# Fitting a minibinder to a HAD family hydrolase

A surface that mixes aromatic rings with charged groups poses a chemical problem: a binder must cover the greasy patches while replacing the water it strips from polar neighbors. This site, on a HAD family hydrolase from Bacillota, was such a surface.

Target sequence: MKVIFLDVDGVLNSQQLFEKSEDAQLISVDEENIKNLKKVVDATGAKIVLSSSWRYGWAEHSDAVQDWCQILVDILAKYDLKIIDKTEYLSSGRREDEIKDWLDKCEEKIEGFVILDDGDYEWHRHGFDKHLVKTDFCTGGLRAEDADRAIRILNKKRLFSFFRKY

Starting minibinder: GKKFSDKVLRYLAKIVGFHIKFGLDHGFDDLLEDTAKQLRSFFKFQGVSEDVINDLMSELDFEELKSYSEKEIAEKVFSLFKEANSQ

This is the structural model for those sequences.
Amino acid sequence: MKVIFLDVDGVLNSQQLFEKSEDAQLISVDEENIKNLKKVVDATGAKIVLSSSWRYGWAEHSDAVQDWCQILVDILAKYDLKIIDKTEYLSSGRREDEIKDWLDKCEEKIEGFVILDDGDYEWHRHGFDKHLVKTDFCTGGLRAEDADRAIRILNKKRLFSFFRKY
Amino acid sequence: GKKFSDKVLRYLAKIVGFHIKFGLDHGFDDLLEDTAKQLRSFFKFQGVSEDVINDLMSELDFEELKSYSEKEIAEKVFSLFKEANSQ
């Protein structure tokens, strides 16, 4: 299985989206970013795991999804994209630990994974630097070139654990 | 530091306000801690010094906010973003 750990703010939205939004409606997801995410999924078959603060509003069963998170789910579904799971909140509060926890608990073989996130977390602590596509809230979130990098990461054969960092 | 329009800051404040209200209502202390870390990072991105960040975060009293509506929390957070933007 190939996995995308998906952040939302600064990945599927950006300063550019919010500058053009109407104040009367909460438009928090940019379809241009979603098209770039679709490019990654179509090219790799990767499954989407939500690692964002948005994960508190998401649930596997659609009747438990919070209304504001339903906007994300509906836009993803328009492009045949589905969130299959979310990371747990750990007492450490560290995004890199929460992603590591999900990977450690996963019963399926992980053939590759990528992290789509704009945050300055301590990615090196688990050797995640080589799995990160760092986006930028100020320059449009997940861009086409970011999608190309994500595809290369997901399809890249890694050396055995002897050479991998945590 | 980066300056943001009131439209962007208000939109971000709505998202933060939701996470704070949801965390307070359900006793999710780790969500509140994560939200506080993200707020500090955003203030730093706005170009605010660590001393000013500490002052801004001291104005965000979660015990007081327990009685606030989601909208009231968002307005409080927006005021902090505006204060940071003026630094």

The 87-residue binder began with its N-terminal loop and first helix against the target's Phe18 and Phe137, and its second helix beside the target's Tyr56 and Tyr89. Every structure and binding verdict here came from computation, not experiment. Each mutant was built from, and compared with, the best design so far, called the reference. Mutations always refer to the binder.

## 1. p.Tyr11Ser

This first-helix mutant was superior by the score and became the reference. Binder Tyr11 had rested on the target's Phe18, Leu26 and Ser28, whereas serine reached only Phe18. Meanwhile, binder Phe18 picked up target Leu26, and binder His19 met target Trp54. Removing a bulky ring may have let the helix settle.

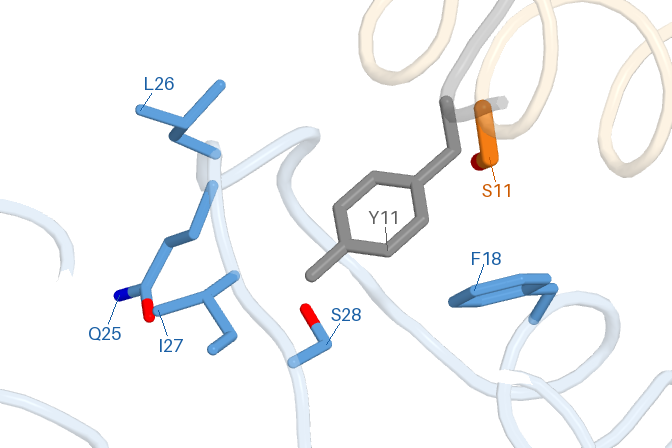
p.Tyr11Ser near target Phe18, Leu26 and Ser28, with the old side chain gray, the new one orange and target residues blue. Only one of the repeated predictions is pictured each time, with dashes for its possible hydrogen bonds; some don't hold up in repeat predictions, and the text doesn't count them.

## 2. p.His19Phe

The score judged this mutant far inferior. Binder His19, in the first helix, had leaned on the target's Trp54. With phenylalanine there, no reliable binding arrangement emerged, leaving no contacts to explain the drop.

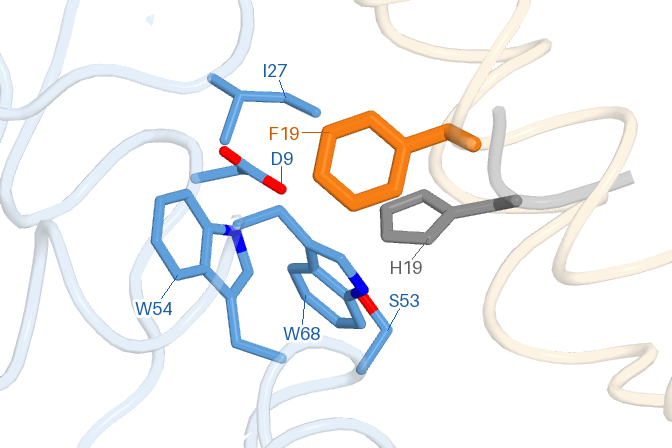
p.His19Phe beside target Ser53, Trp54 and Trp68.

## 3. p.Ser11Ile + p.His19Lys

This pair was level with the reference, which stayed. Isoleucine touched target Phe18, as serine had. Lysine traded packing on target Trp54 for a salt bridge to target Asp9 and a hydrogen bond to target Ser53. The cost of pulling charges out of water may have offset those bonds.

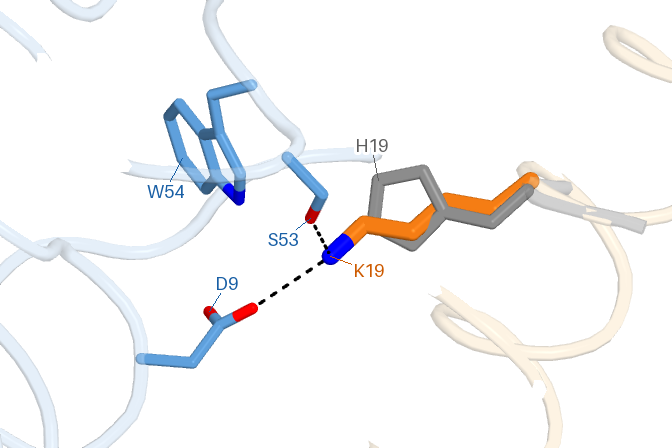
p.His19Lys with target Asp9, Ser53 and Trp54.

## 4. p.Phe18Arg

Superior by the score, this mutant took over as the reference. The binder's first-helix phenylalanine had touched target Leu26 and Trp68; arginine lay against target Trp54 and Trp68. Binder Lys14 took up the Leu26 contact. Arginine's flat, positive tip can pair well with tryptophan rings, a plausible source of the gain.

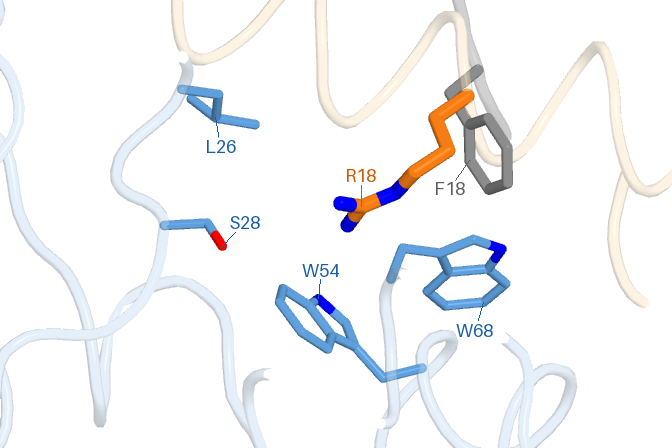
p.Phe18Arg among target Leu26, Trp54 and Trp68.

## 5. p.Ser11Tyr + p.Asp34Met + p.Thr35Ile + p.Phe45Arg

The combination was inferior by the score and was dropped. Tyrosine added contacts with target Ser21, Asp23 and Leu26. In the second helix, methionine replaced a salt bridge to target Arg95 with packing on target Ser53 and Tyr56. Position 35 still made no lasting contact, and binder Arg45 paired with target Asp118. No single mutation could be blamed.

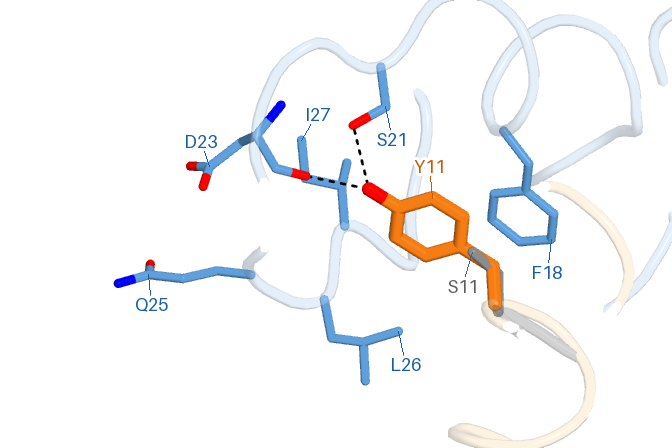
p.Ser11Tyr near target Phe18, Ser21, Asp23 and Leu26.

## 6. p.Asp34Gln

By the score, this mutant was far inferior. Glutamine touched target Tyr89 and hydrogen-bonded to the backbone of target Gly93, but aspartate's salt bridge to target Arg95 was gone. A neutral amide was apparently a poor substitute for negative charge beside the target's arginines.

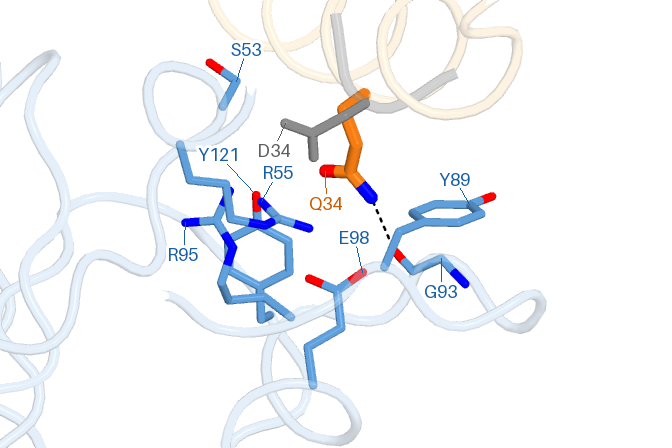
p.Asp34Gln near target Arg55, Tyr89, Gly93 and Arg95.

## 7. p.Phe4Met

Methionine in the N-terminal loop proved inferior by the score. Binder Phe4 had spanned the target's Gln15, Phe137 and Cys138, while its replacement held only Phe137. A broad, rigid ring probably covered this patch better than a flexible chain.

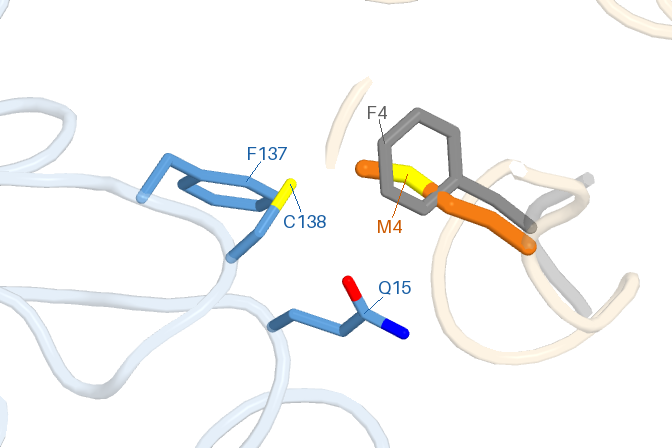
p.Phe4Met against target Gln15, Phe137 and Cys138.

## 8. p.Lys14Arg + p.Phe22Leu + p.Leu31Arg + p.Glu33Gln

Together these were far inferior by the score, and the binder docked differently. Position 14 lost target Ala24 and Leu26, and position 33 lost its faint touch on target Tyr89. Binder Phe22 and Leu31 had both covered target Tyr56. Now Leu22 only grazed target Phe18 and Glu19, while Arg31 bonded to the target backbone at Phe18, Ser21 and Ala24. Disrupting the hydrophobic cover on Tyr56 may have unseated the binder.

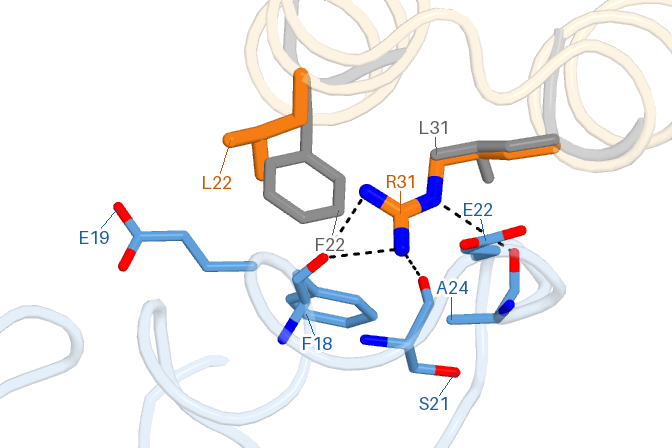
p.Leu31Arg and p.Phe22Leu near target Phe18, Glu19, Ser21 and Ala24, with the old binder overlaid on the mutant's pose.

## 9. p.His19Phe + p.Asp30Glu

This double mutant was superior by the score and became the reference. Phenylalanine kept histidine's contacts with target Ser53, Trp54 and Trp68. In the second helix, glutamate retained target Tyr89 but gave up aspartate's packing and hydrogen bond with target Tyr56, which bonded to the backbone of binder Leu31 instead. Binder Asp34 gained a hydrogen bond to target Ser53.

The same phenylalanine had fared badly in mutant 2. Its value evidently depended on context, perhaps binder Arg18, Glu30 or both.

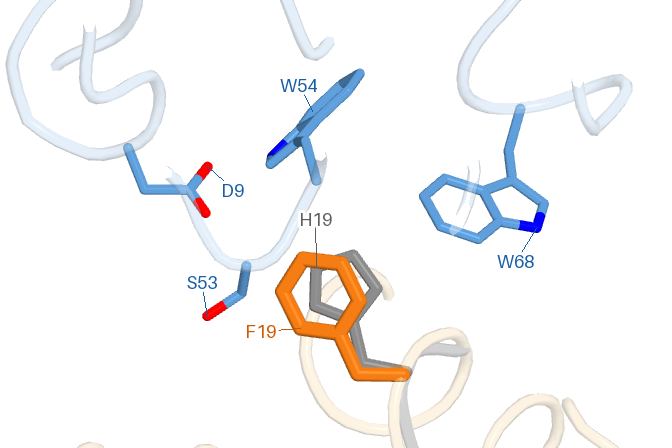
p.His19Phe with target Ser53, Trp54 and Trp68.

## 10. p.Phe4Asp + p.Phe22Leu

The score rated this pair inferior. Aspartate held none of binder Phe4's three partners. Leucine kept target Trp68 but lost target Tyr56 and Gln66. The binder shifted, and its Val8 slid off target Phe18. Losing either ring could have contributed.

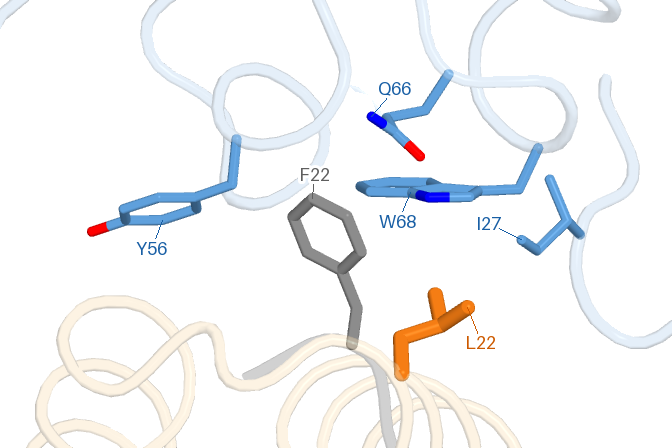
p.Phe22Leu near target Tyr56, Gln66 and Trp68.

## 11. p.Phe22Gln

Changing this first-helix position alone was also inferior by the score. Glutamine touched and hydrogen-bonded to target Trp68, but no longer reached target Tyr56 or Gln66. Binder Leu31 also lost its backbone bond to Tyr56. A polar link seemed unable to replace a ring spanning two aromatic residues.

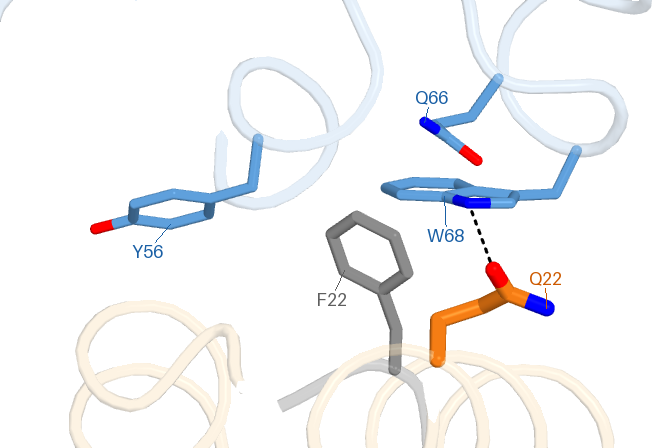
p.Phe22Gln beside target Tyr56, Gln66 and Trp68.

## 12. p.Ser11Tyr

Restoring tyrosine gave a mutant inferior by the score. It kept target Phe18 and added target Ser21 and a bond to the backbone of target Glu22. However, binder Lys14 left target Leu26, and binder Leu31 lost its bond to target Tyr56. As in mutant 1, tyrosine's local contacts seemed to come at the expense of the wider fit.

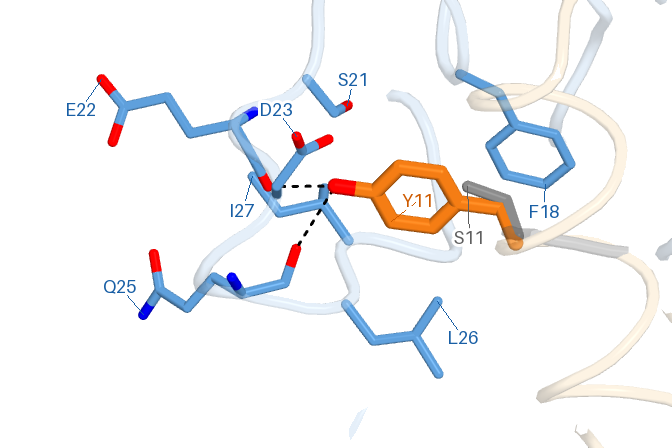
p.Ser11Tyr near target Phe18, Ser21 and Glu22.

## 13. p.Gln46Leu

The score was essentially unchanged, so the reference stood. Neither side chain at this second-helix position engaged the target steadily. Elsewhere, binder Glu33 gained a hydrogen bond to target Tyr89, while binder Leu31 lost its bond to target Tyr56.

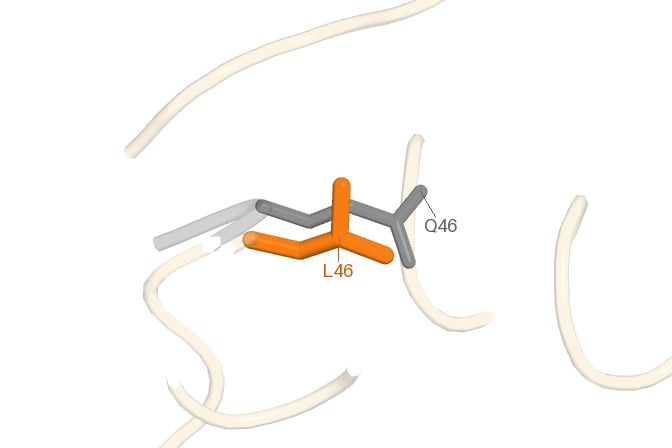
p.Gln46Leu, with no target residue near enough to draw.

## 14. p.Phe4Thr + p.Lys7Thr + p.Ser11Gln + p.Arg18Trp

This mutant was far inferior by the score and had no dependable docked structure. In the reference, binder Phe4 had covered the patch around target Phe137, while binder Lys7, Ser11 and Arg18 had met the target's Ser21 backbone, Phe18 and Trp68, respectively. Replacing the previously favored Phe4 and Arg18 was a plausible but unproven cause.

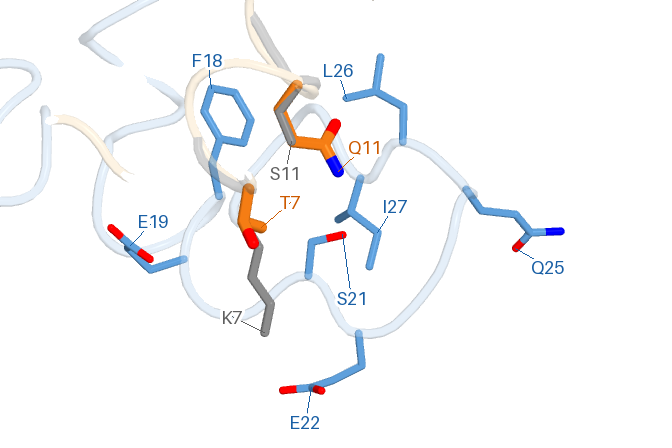
p.Ser11Gln and p.Lys7Thr near target Phe18, Glu19 and Ser21, with the mutant overlaid on the reference pose.

## 15. p.Ser11His + p.Asp29Thr + p.Asp34Glu + p.Val48Ala

These mutations were jointly superior by the score, and all entered the reference. Histidine kept target Phe18 and added target Ser21. Glutamate preserved aspartate's hydrogen bond to target Ser53, packed and hydrogen-bonded with target Tyr56, and formed a salt bridge with target Arg55, although it approached the like-charged target Glu98. Binder positions 29 and 48 made no steady contact before or after. Glutamate's longer reach was an appealing explanation, but it was never tested alone.

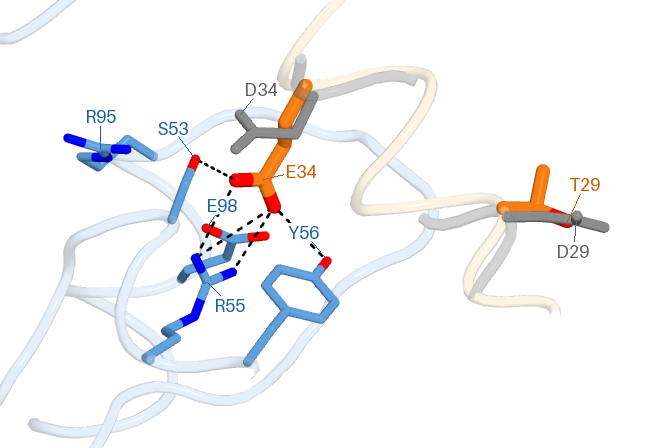
p.Asp34Glu and p.Asp29Thr, shown with target Ser53, Arg55, Tyr56 and Glu98.

## 16. p.His11Gln

Glutamine scored on a par with histidine, and the reference was retained. It kept target Phe18 and Ser21, adding target Leu26 and a bond to the backbone of target Gln25. Binder Phe28 and Leu31 each lost an interaction with target Tyr56, so gains and losses may have cancelled.

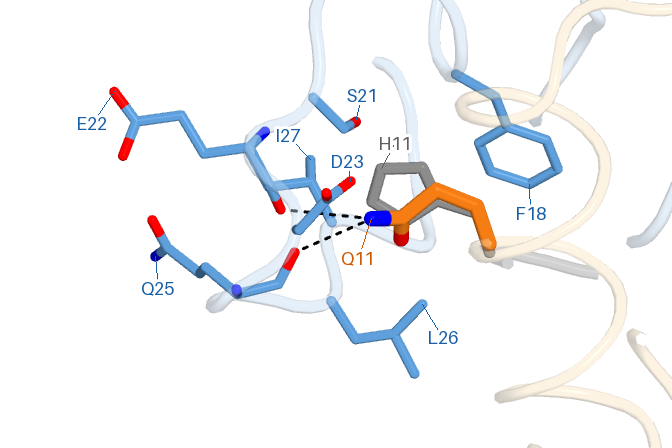
p.His11Gln near target Phe18, Ser21, Gln25 and Leu26.

## What the predictions favored

Mutant 15 was the best design overall, far superior to the start by the score and with a confidently predicted interface. It carried p.Tyr11His + p.Phe18Arg + p.His19Phe + p.Asp29Thr + p.Asp30Glu + p.Asp34Glu + p.Val48Ala.

Final sequence: GKKFSDKVLRHLAKIVGRFIKFGLDHGFTELLEETAKQLRSFFKFQGASEDVINDLMSELDFEELKSYSEKEIAEKVFSLFKEANSQ

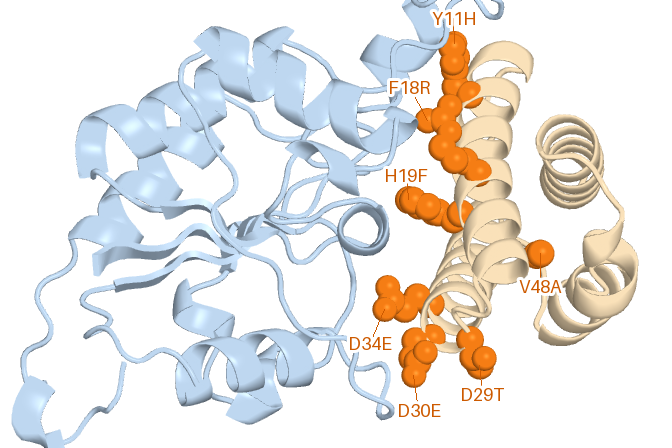
The final complex, with the target pale blue, the binder pale orange and side chains that differ from the start as orange spheres.

The predictions favored hydrophobic cover for two aromatic regions. Binder Phe4, Val8 and Leu12 covered the area around the target's Phe18 and Phe137, while binder Phe19, Phe22, Phe28 and Leu31 met the target's Trp54, Tyr56 and Trp68. Phenylalanine outperformed every substitute tried at positions 4 and 22. At 19, it succeeded only alongside binder Arg18 and Glu30.

Charge was favored at two binder positions: arginine at 18, against target Trp68, and an acid at 34, near target Ser53, Arg55 and Arg95. Binder position 11, beside target Phe18, accommodated serine, histidine or glutamine.

The changes to avoid, by these predictions, were tyrosine at binder position 11, a neutral residue at 34, and removal of the rings at 4 or 22, even in exchange for a new hydrogen bond.